# Side-chain swaps in an antibody Fv against a UspA domain-containing protein

The target was a UspA domain-containing protein from Actinomycetes: MASGGRQVIVVGVDGSAASEDALRWAARQAGLTGAGLRVVTAWRLPVMYGYPPDYSGAGYQDRARAALDAAIGRVLGPAPRPSVDARVEEGHPAQVLLAAARGADLLVVGSRGHGAFTGMLLGSTARHCVDHAPCPVLVVPPGTAS

The starting Fv, with heavy (HC) and light (LC) chains each numbered sequentially, was: VH: QVQLQESGPGLVKPSETLSLTCTVSGFSVSGLSWHWVRQAPGKGLEWLGVIGSGGQTNYNTPFTSRLTISVDTSKNQFSLKLSSVTAADTAVYYCARLYDSAFGHWGQGTLVTVSS VL: EIVLTQSPDFQSVTPKEKVTITCRASQSVYSNLHWYQQKPDQSPKLLIKHASTSLSGIPSRFSGSGSGTDFTLTINSLEAEDAATYYCQQGSGSVRTFGQGTKLEIK

The predicted pose of the binder on its target:
């Protein structure tokens, strides 16, 4: 076991119940081990057809940050311990998480996110992270953090 | 960690097209967004534009007719083309990536001089 | 376009002094305002994100404050290595913009 380095746990949050369960689990683990906690939400510039609108990322970015802060508040309270490194990043959710997980010790994801349907064992983000992450991945099934 | 490296000609003639590439190391260029920023000698920083994860672009207003940003996934690169250049386009050009909505990742920068 | 106006443009400062740099936005950017340090012949370095959040590895003498239109970067006890140009940058508008820069020099 390395004695000098602080470990980092990365968790993906998309507003789904599964992702908030993952956040709760990751924060508990970070508290028990002294690891830093990095909480990441992806947002995307819209893809438009026909006349290209002049969409900036600013509105989507600000809404993603507000949603992330609200999720942290709901799950961990207004002054979480451990302190969190909250990030919003533009990109496909899996690619954002994989990029955030480089150099991390653990990536935590919910088993399904928004858009998952009944009967699906893993959502597309979770499956992609399991296949490609640069560190161990923990998948949190729904309802396991209670 | 992300590493970004600009490359391209350091000298471009007026009225021609300035063309630069940014090589991304450490993970895939696809599925993420990428920015260009420039700085004229002795001047401040100027954001040029972005290419988003789906290939959509957003350019700073003065550049909307002259700027093209594109991605080449086979080379793990993204590119800038600025047409019809003048001496005012002489600058250090940076590729950059956001870190929590701020520019946390920058290339070294490459100077491009526009001169006859 | 959201214009960011920094003050001062230039300041000559003595080590150990407190330095305050301001950034005023032409319309609200909420907390989407970031501070960078740039030394000669180097890329900008992110110091403070979202008005007040310091990046890992940034000396504690740097702090940021403000929201809406008025923002401040403070260096509480200036060190010689802090001689640089400082920029604010907003990400709230449709176009990202930087302030004109504040150059700090050591007396």
């Amino acid at each position: 076991m390395a004695s000098g380095g602080r470990q980092v746990i990365v968790v993906g949050v998309d507003g789904s119940a599964a992702s908030e369960d993952a956040l709760r689990w990751a924060a508990r683990q970070a508290g028990l081990t002294g690891a830093g906690l990095r909480v990441v939400t992806a947002w995307r510039l819209p893809v438009m057809y026909g006349y290209p609108p002049d969409y900036s990322g600013a509105g989507y970015q600000d809404r993603a940050r507000a949603a992330l802060d609200a999720a942290i508040g709901r799950v961990l309270g207004p002054a979480p311990r451990p302190s969190v490194d909250a990030r919003v990043e533009e990109g496909h959710p899996a690619q954002v998480l994989l990029a955030a997980a480089r150099g991390a010790d653990l990536l935590v994801v919910g088993s399904r996110g928004h858009g998952a349907f009944t009967g699906m064992l893993l959502g597309s983000t979770a499956r992609h992270c399991v296949d490609h992450a640069p560190c161990p991945v923990l998948v949190v099934p729904p309802g396991t953090a209670s | 960690q992300v590493q970004l490296q600009e490359s391209g000609p350091g000298l471009v003639k007026p009225s021609e097209t300035l063309s630069l590439t940014c090589t991304v190391s450490g993970f895939s260029v696809s599925g993420l967004s990428w920015h260009w920023v420039r700085q004229a000698p002795g001047k401040g920083l100027e954001w040029l534009g972005v290419i988003g994860s789906g290939g959509q672009t957003n350019y700073n207003t003065p550049f909307t007719s002259r700027l093209t940003i594109s991605v080449d996934t086979s080379k793990n690169q993204f590119s800038l083309k600025l047409s019809s250049v003048t001496a005012a386009d002489t600058a250090v050009y940076y590729c950059a990536r956001l870190y929590d909505s701020a520019f946390g990742h920058w290339g070294q920068g490459t100077l491009v001089t526009v001169s006859s | 376009e959201i214009v960011l106006t920094q003050s001062p443009d230039f300041q000559s400062v003595t080590p150990k002094e407190k330095v305050t740099i301001t950034c005023r936005a032409s319309q609200s950017v909420y907390s989407n305002l970031h501070w960078y340090q740039q030394k000669p012949d180097q890329s900008p370095k992110l110091l403070i994100k979202h008005a007040s959040t310091s990046l890992s590895g940034i000396p504690s003498r740097f702090s940021g404050s403000g929201s809406g239109t008025d923002f401040t970067l403070t260096i509480n006890s200036l060190e010689a290595e802090d001689a640089a140009t400082y920029y604010c940058q907003q990400g709230s508008g449709s176009v990202r913009t930087f302030g004109q820069g504040t150059k700090l020099e050591i007396k």

All structures and binding outcomes described here were computed predictions, and none was measured experimentally.

## Round 1: HC Q56T

The call for HC Q56T was that predicted binding went down. In the starting design, HC Q56 in CDR-H2 lay against target L45 and hydrogen-bonded to its backbone. The variant could not be placed reliably on the target, so its contacts were unknown. Threonine is shorter than glutamine and branches near the main chain, and it probably lacked the reach to make the same bond. The starting design remained the current lead.

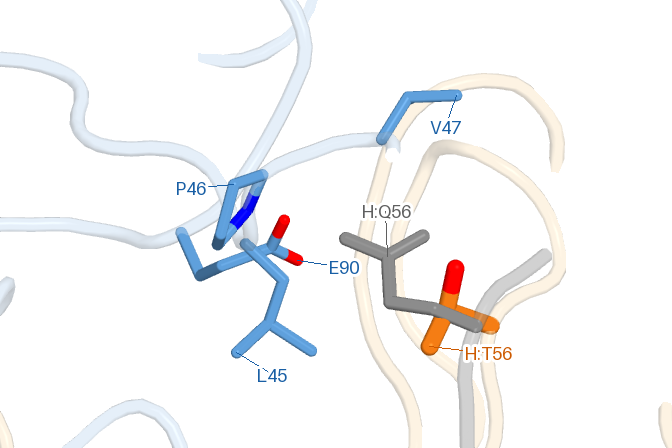
HC Q56T is shown with the old side chain in gray, the new one in orange, and target L45, P46, V47 and E90 in blue. These views use one predicted model apiece and draw its polar contacts as dashes; only those that persist from model to model count as bonds in the text.

## Round 2: HC G54D

With HC G54D, the modelled interface was likely better than that of the current lead. The glycine, in CDR-H2, had only grazed target R44 and V47. Aspartate formed a salt bridge with target R44 and a hydrogen bond to target H92, and elsewhere LC S92 gained a hydrogen bond to target D62. A carboxylate appeared to suit this spot, where an arginine and a histidine offered partners that glycine had no side chain to engage. The swap was carried forward.

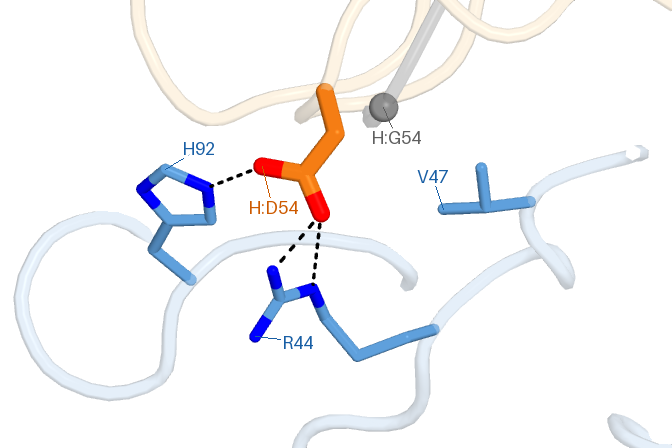
HC G54D is shown beside target R44, V47 and H92.

## Round 3: HC S53P

After HC S53P, the binder showed a predicted gain in affinity over the current lead. The CDR-H2 serine had hydrogen-bonded to target R44 and E90, made a further backbone bond to E90, and rested on target G91. Proline made none of these bonds and instead sat against target E90 and G91. HC N58 gained packing with target Y55, while HC V50 lost contact with target L45 and HC D54 lost its salt bridge to target R44.

The gain thus came despite a loss of polar contacts. Proline restricts the backbone, so it may have held the loop in a shape that fitted this surface. The swap joined HC G54D in the current lead.

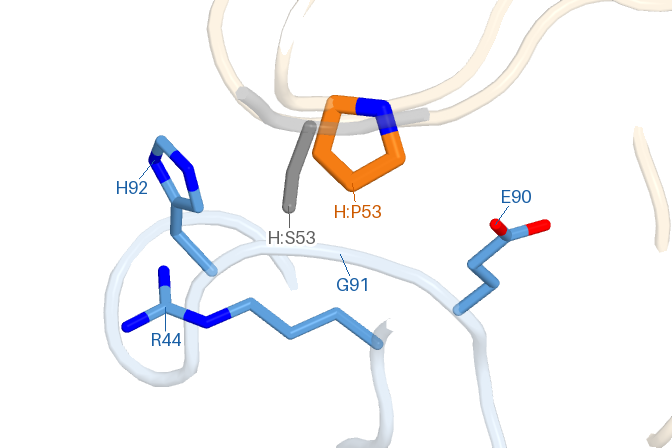
HC S53P is shown with target R44, E90, G91 and H92.

## Round 4: LC R96L

After LC R96L, the computed affinity for the target was much lower. LC R96, in CDR-L3, had donated a hydrogen bond to target Q61, and the leucine variant yielded no trustworthy bound structure. Leucine lacks the length, charge and hydrogen-bonding groups of arginine, but this swap could not show which of them mattered. Arginine was retained.

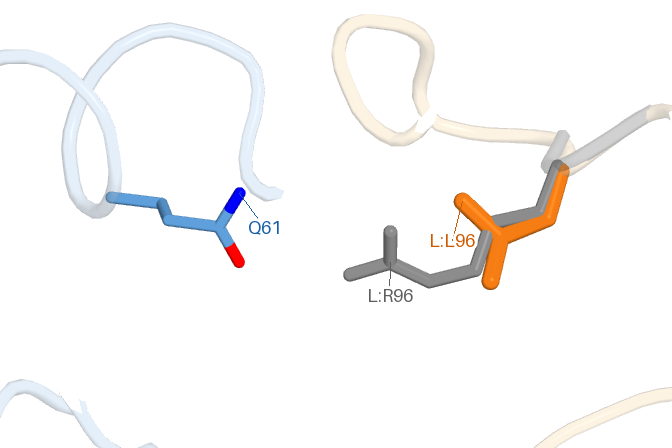
LC R96L is shown near target Q61, with the variant overlaid on the earlier design's pose.

## Round 5: HC F27R

What HC F27R produced was far weaker predicted binding. The CDR-H1 phenylalanine had rested against target A99 and R102, whereas the variant had no dependable placement. An aromatic ring can cover both an alanine methyl group and the flank of an arginine. The swap probably sacrificed that fit while bringing a positive charge close to target R102, and it was discarded.

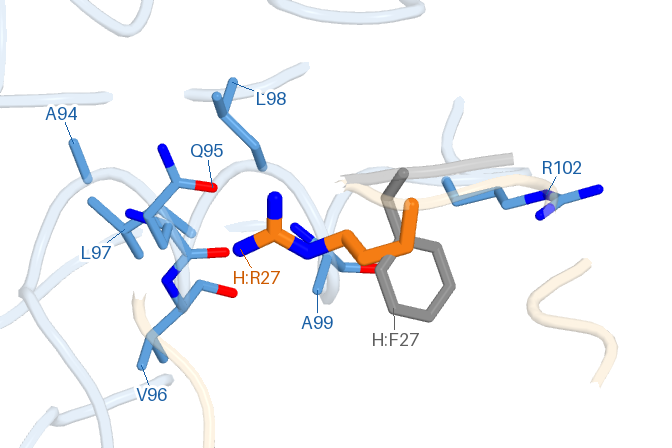
HC F27R is superimposed on the earlier design's pose, with target residues A94 to A99 and R102.

## Round 6: LC S31K

Following LC S31K, predicted affinity increased relative to the current lead. Neither serine nor lysine at this CDR-L1 position made a persistent contact with the target, and elsewhere framework residue LC K49 lost its salt bridge to target D85. The contacts did not explain the gain. The swap was kept, so the current lead became HC G54D + HC S53P + LC S31K.

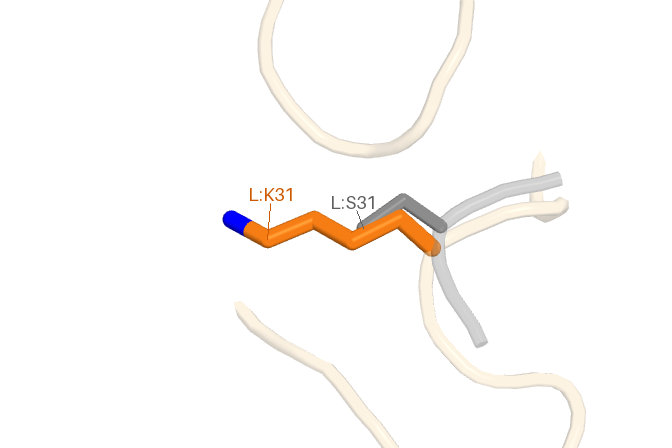
LC S31K is shown with no target residue near enough to be drawn.

## Round 7: HC G104A

For HC G104A, the prediction was that binding went down. This CDR-H3 position had no lasting contact with the target before or after the swap. Salt bridges appeared between HC R97 and target E89 and between LC K49 and target D85, so the contacts alone did not account for the loss. The added methyl group may have disturbed the base of the loop. Glycine was kept.

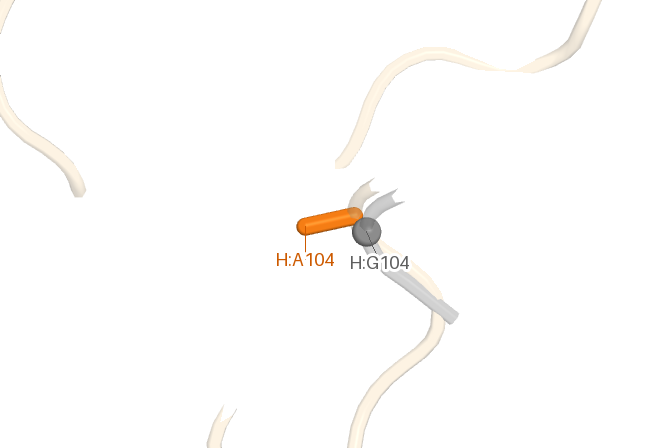
HC G104A is shown without target residues, as none lay close enough.

## Round 8: HC G31V

The modelled interface for HC G31V was likely much worse than that of the current lead. HC G31, in CDR-H1, had formed a backbone-to-backbone hydrogen bond with target H92, and no reliable complex emerged with valine. Such a bond draws two main chains close together. A branched side chain may have obstructed that approach or disfavored a backbone shape open to glycine. The swap was dropped.

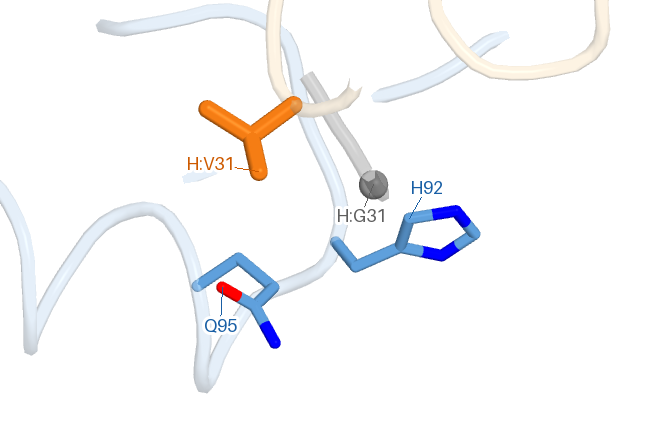
HC G31V is shown next to target H92 and Q95.

## Round 9: HC G31L

After HC G31L, the binder showed a large loss in predicted affinity relative to the current lead. Its position on the target was again uncertain, leaving no evidence that the backbone bond to target H92 survived. Leucine branches one carbon farther out than valine, which suggested that the difficulty went beyond branching next to the main chain. The current lead was unchanged.

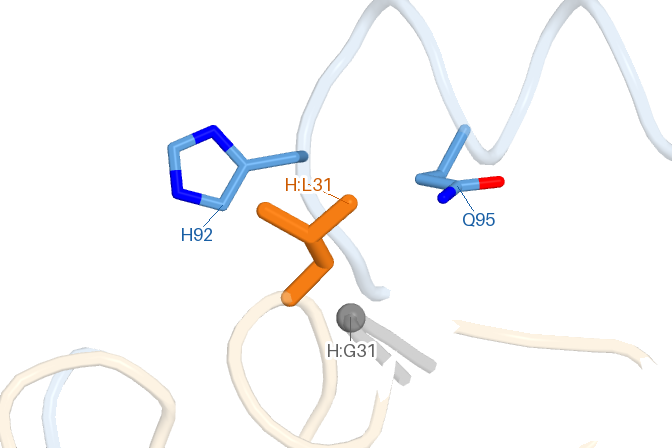
HC G31L is shown with target H92 and Q95.

## Round 10: LC G93E

After LC G93E, the expected affinity for the target was lower. The CDR-L3 glycine had just brushed target S56, and glutamate found no stable partner. Elsewhere, HC Y99 exchanged its hydrogen bond to target R87 for one to target D85. Unlike the aspartate of round 2, this acid replaced a glycine without gaining an interaction, so any cost in loop shape or charge presumably went uncompensated. The swap was not adopted.

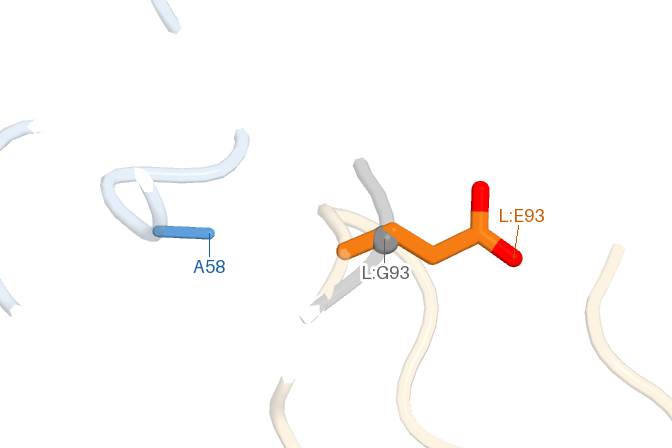
LC G93E is shown near target A58.

## Round 11: HC Y99T

HC Y99T produced weaker binding in the prediction. The CDR-H3 tyrosine had both lain against target R87 and hydrogen-bonded to it, whereas threonine made only glancing contact with target R87 and E89. LC K49 also ended up near target R87, placing like charges together. Threonine retained a hydroxyl, but it apparently could not replace the reach and flat surface of the ring. Tyrosine stayed.

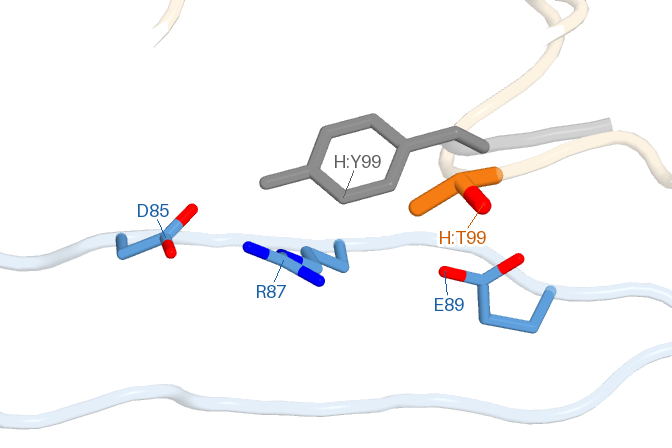
HC Y99T is shown with target D85, R87 and E89.

## Round 12: LC R96H

Following LC R96H, computed affinity decreased sharply from that of the current lead. By this stage LC R96 only skimmed target Q61. Histidine made no consistent target contact, and HC D54 lost its packing against target V47.

These changes seemed too small to explain the loss. Since leucine had also fared badly, arginine may have had a structural role, as this position commonly lies where the heavy and light chains meet. The swap was rejected.

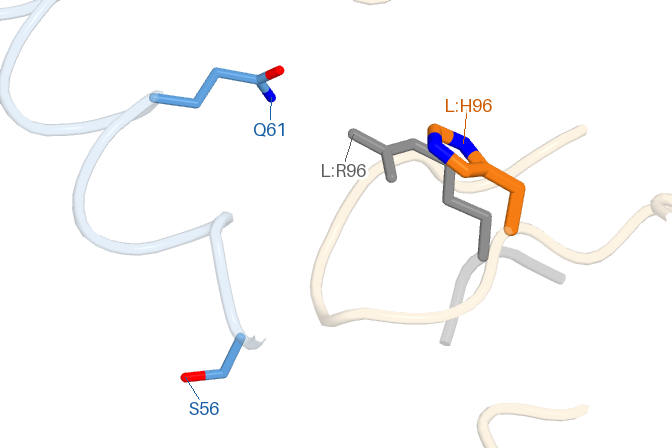
LC R96H is shown alongside target S56 and Q61.

## Round 13: HC G26Y

The call for HC G26Y was that predicted binding stayed roughly flat. The backbone of this CDR-H1 glycine had hydrogen-bonded to target R102, and tyrosine leaned against the same residue instead. One interaction seemed to have been traded for another of similar value. With no clear advantage, the swap was not carried forward.

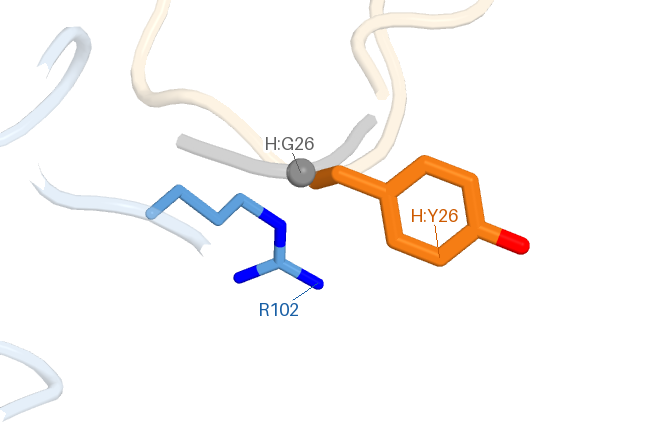
HC G26Y is shown beside target R102.

## Round 14: HC G31Q

With HC G31Q, the modelled interface was likely far worse than that of the current lead. Glycine had paired its backbone with that of target H92, while the glutamine variant gave no credible bound arrangement. A flexible polar side chain therefore fared as poorly as the two hydrophobic ones, pointing to a need for glycine's small size or backbone freedom. The swap was set aside.

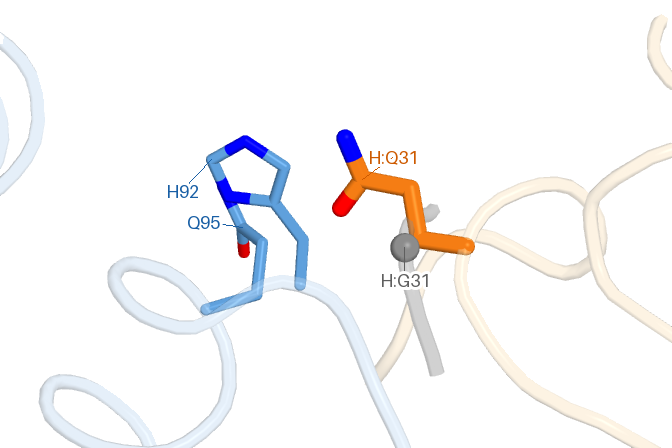
HC G31Q is shown near target H92 and Q95.

## The final design and what the target favored

The best design carried HC S53P + HC G54D + LC S31K: VH: QVQLQESGPGLVKPSETLSLTCTVSGFSVSGLSWHWVRQAPGKGLEWLGVIGPDGQTNYNTPFTSRLTISVDTSKNQFSLKLSSVTAADTAVYYCARLYDSAFGHWGQGTLVTVSS VL: EIVLTQSPDFQSVTPKEKVTITCRASQSVYKNLHWYQQKPDQSPKLLIKHASTSLSGIPSRFSGSGSGTDFTLTINSLEAEDAATYYCQQGSGSVRTFGQGTKLEIK

It was predicted to bind far better than the starting Fv, although its interface was modelled with only moderate confidence.

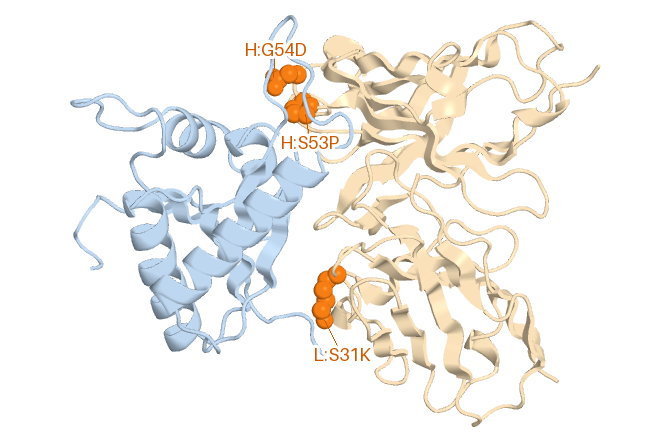
The final complex is shown with the target in pale blue, the binder in pale orange, and the side chains changed by HC S53P + HC G54D + LC S31K as orange spheres.

The predictions favored an interface carried mainly by the heavy chain. In CDR-H1, they preferred aromatic HC F27 against target A99 and glycine at HC 31, bonded to the backbone of target H92. In CDR-H2, they preferred rigid HC P53 over target E90 to H92, acidic HC D54 bonded to target H92, and long, polar HC Q56, which finally lay on target L45 and bonded to the backbone of target P46. In CDR-H3, they preferred aromatic HC Y99 on target R87. Basic LC K31 and LC R96 were also favored, for reasons that direct contacts left unclear.

Other contacts were never tested by a swap. Hydrophobic HC L32 covered target Q95 and V96, and the small polar HC S33 and HC S101 bonded to target E90 and Q61, respectively. Acidic HC D100 formed a salt bridge with target R65 and engaged the target strand from R87 to E89, while LC H50 also bonded to target R65.

The predictions argued most strongly against larger residues at HC 31, arginine at HC 27 and replacement of LC R96. They also disfavored shortening HC Q56 or HC Y99 to threonine, alanine at HC 104 and glutamate at LC 93, whereas tyrosine was tolerated at HC 26. Salt bridges alone were a poor guide, since two favorable swaps each lost one and the swap that added two lowered predicted binding.